Target, a transposase IS116/IS110/IS902 C-terminal domain-containing protein from the Terrabacteria group: MQLHLRHIDTLDEQLQILNQMIAEAMQSFDQACQALGTIPGIGEQTAQVIIAEIGVDMNVFADAAHLASWAGVCPGQNESAGRQRSSHTYGGNVYLRAALGTAALGAIKHKESFLAARYRRLYLRRGGSRALVAVEHTIIVAIWHLLANGEVFKELGPDYYDQRNKDRAKSRAVKELERLGYEVQLDSVA

Starting design, a 66-residue minibinder: MSRLERAYREAVEAARYVPDSEIRERLIQAIKRYYDAARRSSPRDQARAARELERTARILRRKFGR

Predicted starting complex, target first:
């Protein structure tokens, strides 16, 4: 009787430990997915697919560019997608590519976001397909930094490119005046 | 191969899809410890453990699998 009861308690104890580990795995995964969900256009299912394909340990990628290349979302160069880097070797990165496409399409619907501004800017210059790949690239780079360094997605706003264009135009004008022999001083009228 | 052993192998295979490598290894070890305790138990307790491991595999595949 006593030995039999002690054995039953031991088995039930191991089951309790197993259930706690399942819960911990679920919570860790949900936390990573919630972090990805801070990026406009990434919903729960999309985040789950991305985490399942790339994991949470960014040390397997030397930097964000290696992850982007592995994912096949480098603008202008789609041939560099890595072979057999997924734990699921059939079709390489097909699930990741589909998830990034879904994320990018969702992101451009958030018209107040930097990602939507990036899409609109590139659409005018390069067309919809290349613009979408560029948004996908921006998203996967942001994911790498978020997972590798705990960096929060930096929403740069819908006016980011307008401000950058103003800054670049100002810089070019200053450089041209300096080249002509002037010392330049700028005062903002705003 | 027994139902218990088959359920154990299915649970370990499902756990391989857990993305965090440290948590994945700890989970696989928890599955193994539960299986090891169960296979030393009565046939009644082995049948129960097989059902628990089958449930574990279903949960893990649904959450992390394809």
């Amino acid at each position: 009787m006593q030995l039999h009861l002690r054995h039953i308690d031991t088995l039930d104890e191991q089951l309790q430990i197993l259930n706690q580990m399942i819960a911990e795995a679920m919570q860790s995964f949900d936390q990573a997915c919630q972090a990805l969900g801070t990026i406009p256009g990434i919903g729960e299912q999309t985040a789950q697919v991305i985490i399942a394909e790339i994991g949470v340990d960014m040390n397997v990628f030397a930097d964000a560019a290696h992850l982007a290349s592995w994912a096949g979302v480098c603008p202008g160069q789609n041939e560099s997608a890595g072979r057999q880097r997924s734990s699921h070797t059939y079709g390489g990165n097909v699930y990741l590519r589909a998830a990034l496409g879904t994320a990018a399409l969702g992101a451009i619907k958030h018209k107040e976001s930097f990602l939507a501004a990036r899409y609109r800017r590139l659409y005018l210059r390069r067309g919809g397909s290349r613009a979408l790949v560029a948004v996908e690239h921006t998203i996967i780079v942001a994911i790498w930094h978020l997972l590798a360094n705990g960096e929060v997605f930096k929403e740069l706003g819908p006016d980011y490119y307008d401000q950058r264009n103003k800054d670049r135009a100002k810089s070019r004008a200053v450089k041209e005046l300096e080249r002509l022999g002037y010392e330049v001083q700028l005062d903002s009228v705003a | 191969m027994s139902r218990l052993e088959r359920a154990y192998r299915e649970a370990v295979e499902a756990a391989r899809y857990v993305p965090d490598s440290e948590i994945r290894e700890r989970l696989i070890q928890a599955i193994k410890r539960y299986y090891d305790a169960a296979r030393r138990s009565s046939p009644r307790d082995q049948a129960r453990a097989a059902r628990e491991l089958e449930r574990t595999a279903r949960i893990l595949r649904r959450k992390f699998g394809r």

The site was mostly helical, with a hydrophobic stripe running through target L11, L15, L18, M21, I22, M26 and F29, flanked by the acidic D12, E24, D30 and E53. The binder approached it with its second and third helices and the loop before them. All structures and binding outcomes here were estimated by computation, and none was measured.

## Variant 1: R33H/R66Y

Binder R33 only grazed target Q14, while the terminal R66 formed a salt bridge with target E53 and lay against Y95. Introducing R33->H/R66->Y kept the predicted affinity about level. H33 remained marginal, and Y66 hydrogen-bonded to target E53 and packed on A52, perhaps a fair exchange for the ion pair.

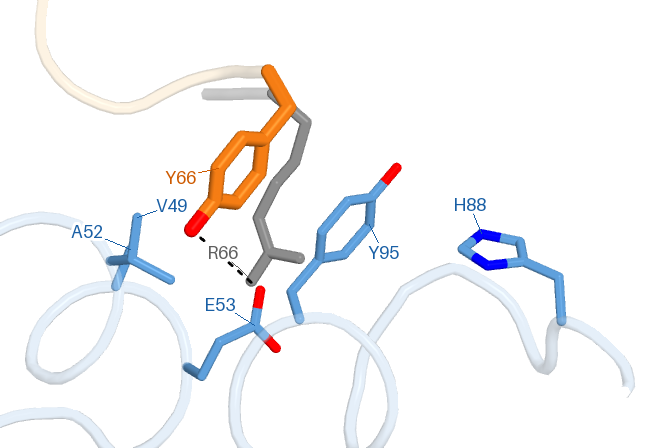
R66->Y near target A52, E53 and Y95, with the old side chain gray, the new one orange and target residues blue. These views use one predicted model apiece and draw its polar contacts as dashes; the text follows the consensus of the predictions, so the two can differ.

## Variant 2: A38G/E52L

Binder A38 brushed target L11, and E52 rested on target L15. The model showed essentially unaltered binding for A38->G/E52->L. Both contacts persisted. Glutamate's methylenes may already have covered L15 about as well as leucine could.

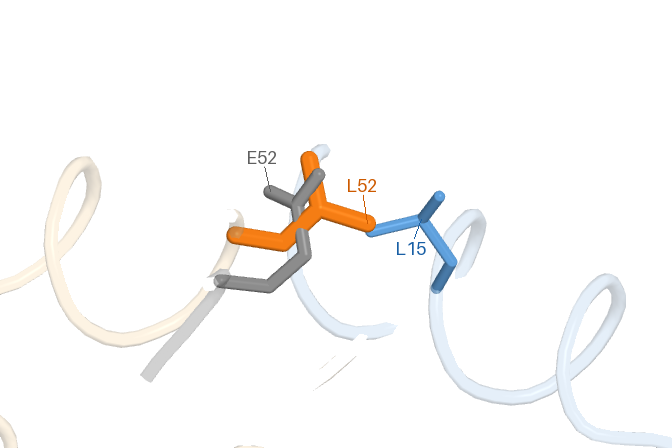
E52->L beside target L15.

## Variant 3: Y34F

Binder Y34, on the second helix, lay across target L11, Q14, L15 and L18. Following Y34->F, the binder was expected to bind about as tightly as before. Phenylalanine met the same residues, suggesting that the hydroxyl added little.

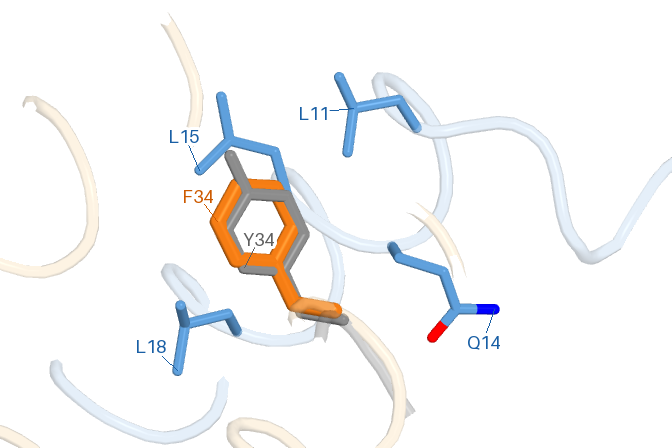
Y34->F among target L11, Q14, L15 and L18.

## Variant 4: R66Q

R66->Q removed the arginine that reached target E53 and Y95. Predicted affinity showed no real departure from the working design. Q66 made no stable contact, so the salt bridge, exposed at the chain's end, was probably worth little.

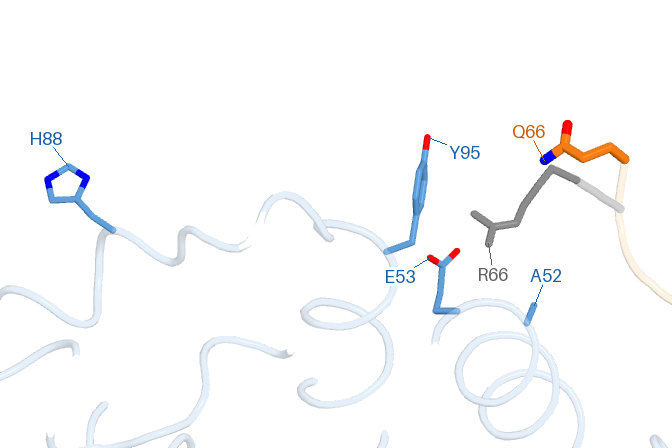
R66->Q near target E53 and Y95.

## Variant 5: R33W/K63G

Consider R33->W/K63->G. Binder R33 skimmed target Q14, whereas K63, on the third helix, packed against target M26 and F29 and paired with D30. Computed affinity was lowered. W33 stayed peripheral, and G63 lost the salt bridge and most of the packing. Glycine also destabilizes helices, making it the likelier cause, though the pair was not separated.

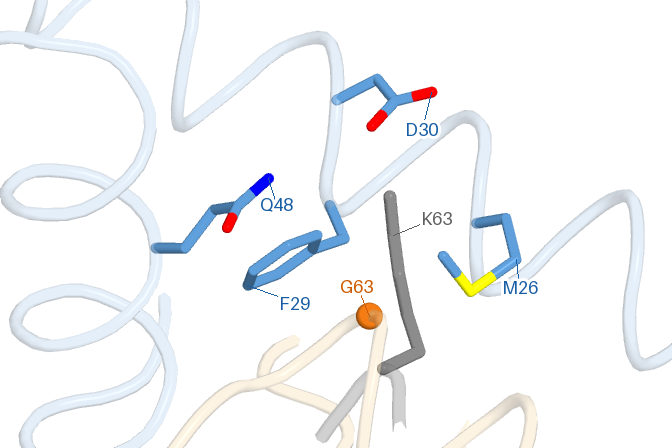
K63->G near target M26, F29 and D30.

## Variant 6: D45E/R66N

Binder D45 leaned on target L11, and R66 met target E53 and Y95. Introducing D45->E/R66->N preserved the predicted affinity. E45 still lay on L11, while N66 let go of the target, again suggesting a dispensable terminal side chain.

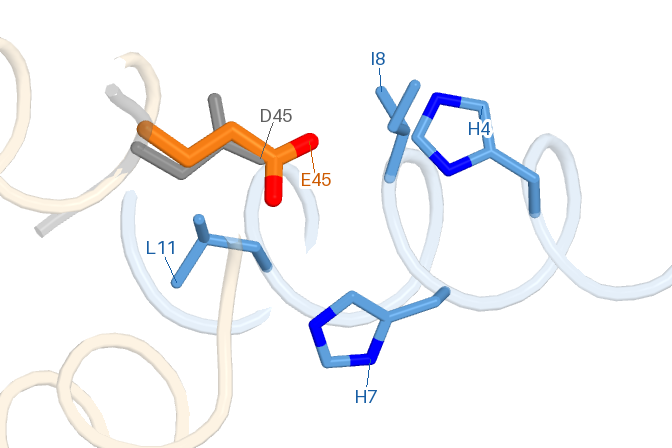
D45->E near target H7 and L11.

## Variant 7: R48K

Binder R48 formed a salt bridge with target D12. Modelled binding was much the same with R48->K. The lysine scarcely reached D12, and binder R66 left target Y95. Water competes well for ion pairs at an interface's edge, which may explain the tolerance.

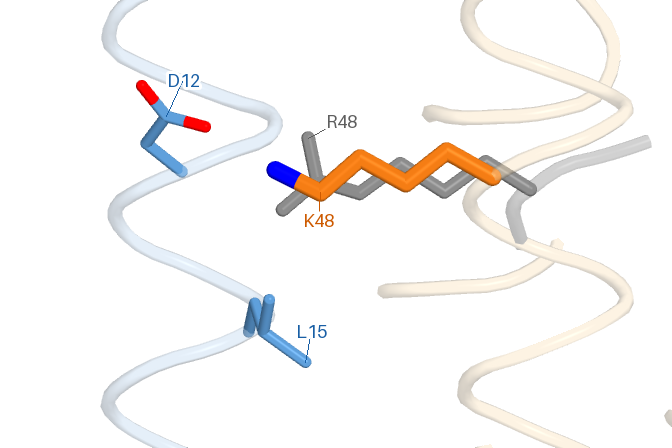
R48->K near target D12 and L15.

## Variant 8: D20Q/I31Q

Binder D20, in the loop, touched target V56, and I31 just reached target L18. After D20->Q/I31->Q, binding was predicted to be about as tight. Q20 hydrogen-bonded to target S28 and the A25 backbone and packed against S28, F29 and V56. Q31 remained marginal, and binder V18 lost target A25. The added contacts brought no net gain.

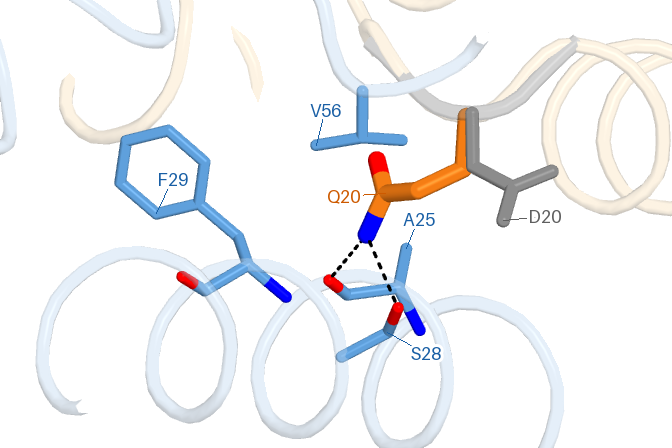
D20->Q among target A25, S28, F29 and V56.

## Variant 9: L27G/K63H

L27->G/K63->H replaced the leucine covering target M21 and I22 and the lysine spanning target M26, F29 and D30. Predicted affinity declined from the working design. G27 only grazed target L18 and M21, and H63 kept just M26, although binder I23 gained target E24. Thinner packing at either changed position could have been responsible.

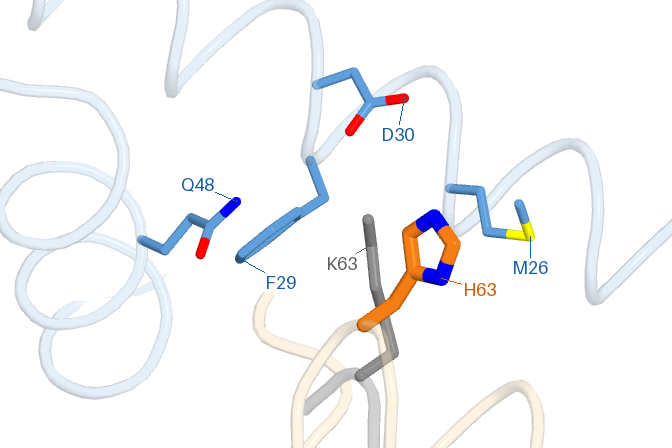
K63->H near target M26, F29 and D30.

## Variant 10: L27H/R48T

In L27->H/R48->T, the outgoing residues were the leucine on target M21 and I22 and the arginine paired with target D12. Computed affinity was neither appreciably raised nor lowered. H27 retained the packing, while T48 lost contact and binder R66 left target Y95. Binder I23, I31 and I59 gained target E24, L18 and I22, respectively. Position 27 may have needed bulk more than leucine specifically.

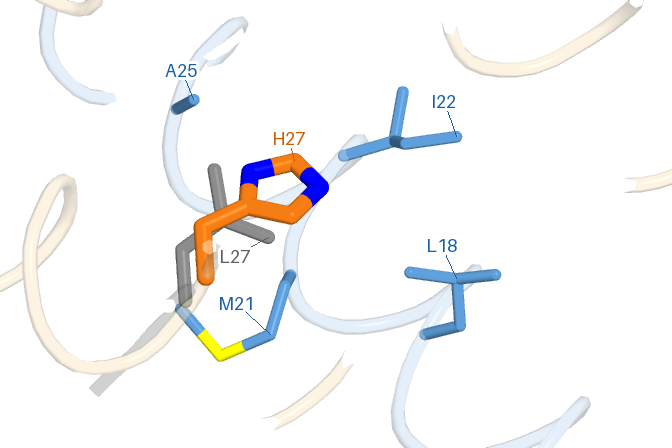
L27->H near target L18, M21 and I22.

## Variant 11: R33A/Y34E

Binder R33 sat at the fringe by target Q14, and Y34 covered target L11, Q14, L15 and L18. Introducing R33->A/Y34->E raised the predicted affinity, and this became the working design. A33 barely met Q14. E34 packed on L15 and L18 and hydrogen-bonded to the L15 backbone. Alanine favors helices and may have helped, but these contacts did not readily explain the gain.

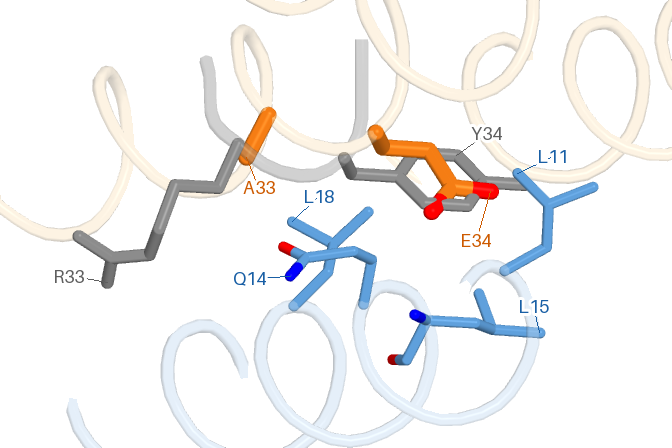
R33->A/Y34->E beside target L11, Q14, L15 and L18.

## Variant 12: V18I/I23Y

Binder V18, in the loop, touched target A25, and I23 lay on target E24 and A25. The model showed severely impaired binding for V18->I/I23->Y. I18 kept A25, and Y23 extended to target S28. Binder L27 gained target L18, but E34 lost its backbone hydrogen bond. Extra bulk may have disturbed the seating of the second helix, though neither change was tested alone.

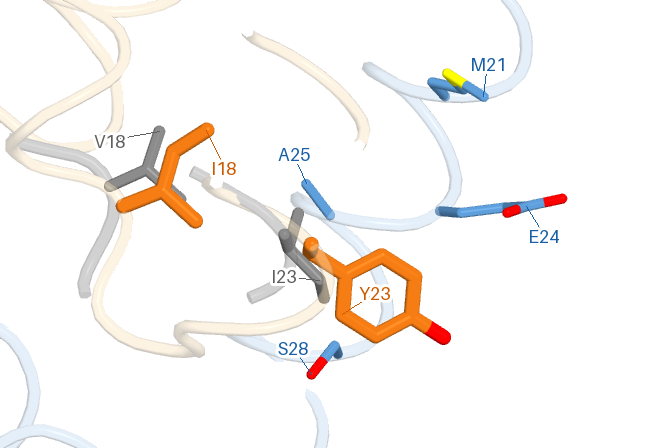
V18->I/I23->Y near target E24, A25 and S28.

## Variant 13: T56I/K63L

Binder T56 touched target I22, and K63 packed on target M26 and F29 while pairing with D30. Following T56->I/K63->L, the binder was expected to bind more tightly, and both changes were carried forward. I56 reached target L18 as well as I22, and L63 exchanged the salt bridge for packing on target A52, keeping M26 and F29.

The pose shifted too. Binder R55 gained target Q45 and V49, and R58 paired with target E53, while binder P19 and D20 released target F29, I51 and V56. Better hydrophobic burial probably seated the third helix more fully, with the credit belonging to the pair.

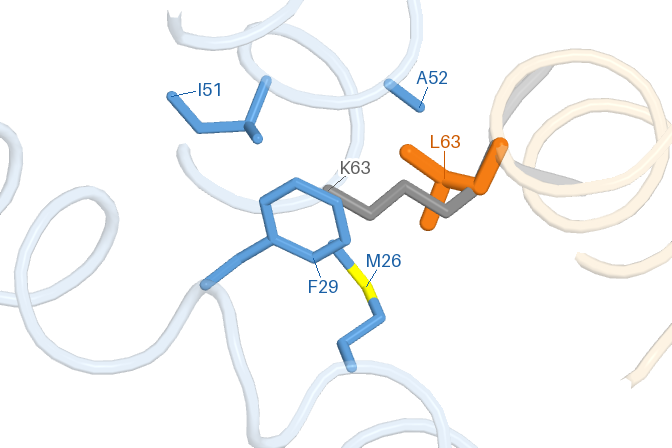
K63->L near target M26, F29 and A52, with the old binder laid onto the new pose.

## Variant 14: A33R/A37V

A33->R/A37->V replaced alanines that now rested on target Q14 and L11, respectively. Predicted affinity stayed close to the working design. R33 only brushed Q14, V37 added target T10, and binder A30 lost target L18. Arginine's return without a net penalty cautioned against crediting A33 alone for the earlier gain.

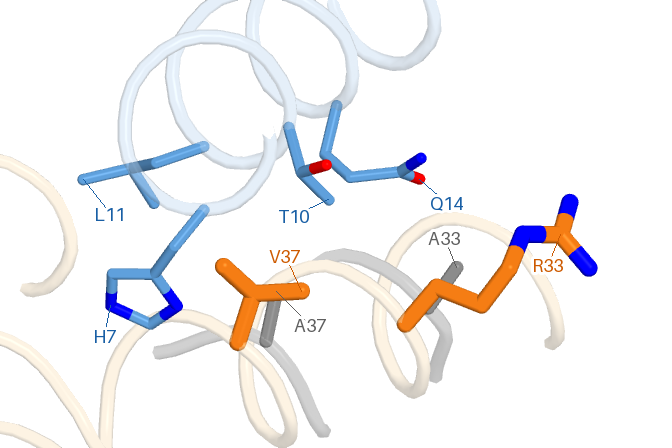
A33->R/A37->V near target T10, L11 and Q14.

## Variant 15: E34F

Consider E34->F, at the glutamate that lay on target L15 and L18 and bonded to the L15 backbone. Computed affinity was raised, and the change joined the working design. F34 gave up the hydrogen bond but regained target L11 and Q14. A nonpolar ring plausibly suited these leucines better than a carboxylate, at least in this background, since glutamate had earlier been part of an improvement.

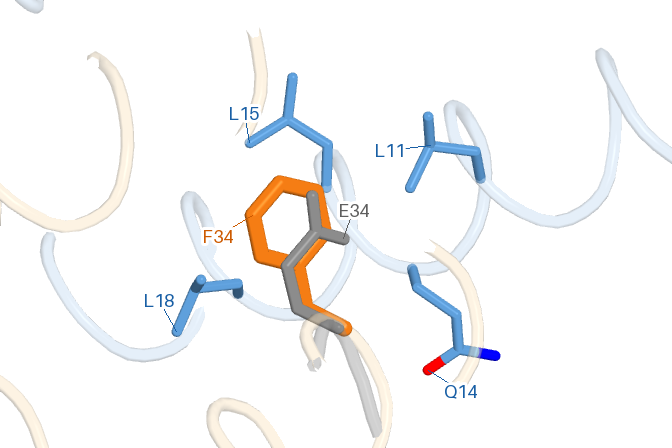
E34->F among target L11, Q14, L15 and L18.

## Variant 16: R55E/L63F

Binder R55 hydrogen-bonded to target N19 and packed on Q45 and V49, and L63 lay against target M26, F29 and A52. Introducing R55->E/L63->F sharply lowered the predicted affinity. E55 made no lasting contact, and F63 lost A52. Binder R58 left target E53 and Y95 and A37 left target L11, while the loop regained target A25, F29 and I51. The charge reversal, the larger ring or both apparently undid the third helix's newer seating.

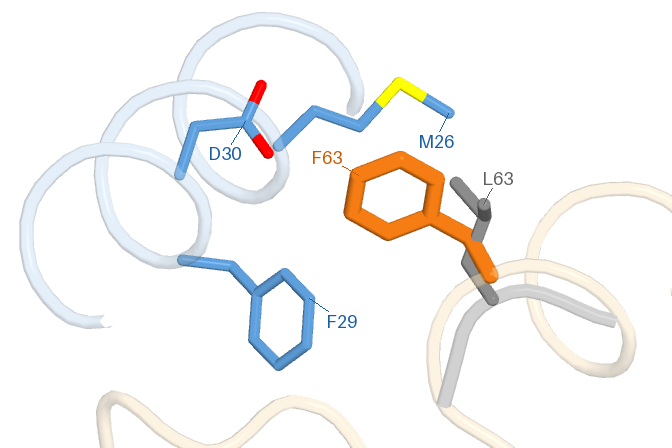
L63->F near target M26, F29 and D30, with the old binder laid onto the new pose.

## Variant 17: F34L/R48K

Binder F34 covered target L11, Q14, L15 and L18, and R48 paired with target D12. Modelled binding was about unchanged with F34->L/R48->K. L34 lost only L18, and K48 traded the salt bridge for packing on target L15. An aromatic ring therefore seemed optional at position 34.

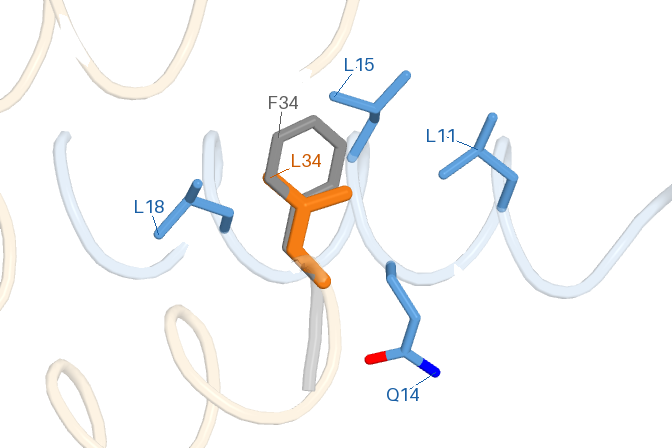
F34->L among target L11, Q14, L15 and L18.

## Variant 18: R58Y

Binder R58 formed a salt bridge with target E53 and lay against Y95. After R58->Y, the binder was predicted to bind far less tightly. Y58 kept Y95 and hydrogen-bonded to target E53 and the G92 backbone, yet these neutral bonds apparently could not replace the ion pair. The rigid ring may also have fitted poorly.

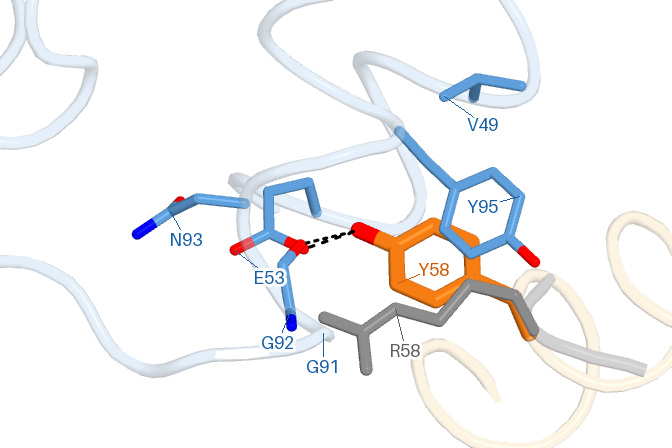
R58->Y near target E53, G92 and Y95.

## The resulting design

The best design was variant 15, carrying R33->A/Y34->F/T56->I/K63->L relative to the start. Its predicted binding was far better, and its interface was modelled with confidence.

Final sequence: MSRLERAYREAVEAARYVPDSEIRERLIQAIKAFYDAARRSSPRDQARAARELERIARILRRLFGR

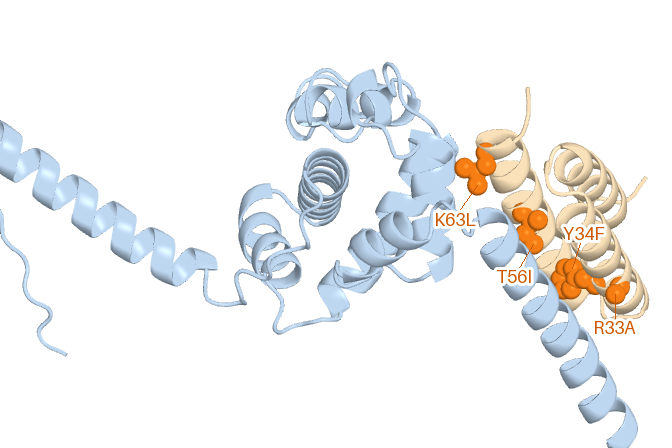
The final complex, with the target pale blue, the binder pale orange and side chains that differ from the start as orange spheres.

## What this target wants

The predictions favored nonpolar cover along the target's hydrophobic stripe. That meant phenylalanine, or possibly leucine, at binder position 34 over target L11 and L15, and leucine or comparable bulk at 27 over target M21 and I22. On the third helix, they favored binder I56 against target L18 and I22, together with L63 against target M26, F29 and A52.

Once that helix had shifted, arginine at binder 58, facing target E53, was strongly preferred to tyrosine. Binder R55, against target N19, Q45 and V49, also looked worth keeping, though it was never changed alone. The salt bridges from binder 48 and 66 appeared expendable where tested.

Beyond R58->Y, the predictions argued against glycine at 27 or 63, histidine at 63, glutamate at 55, phenylalanine at 63 and added bulk at 18 and 23, although each of these was seen only in a paired change.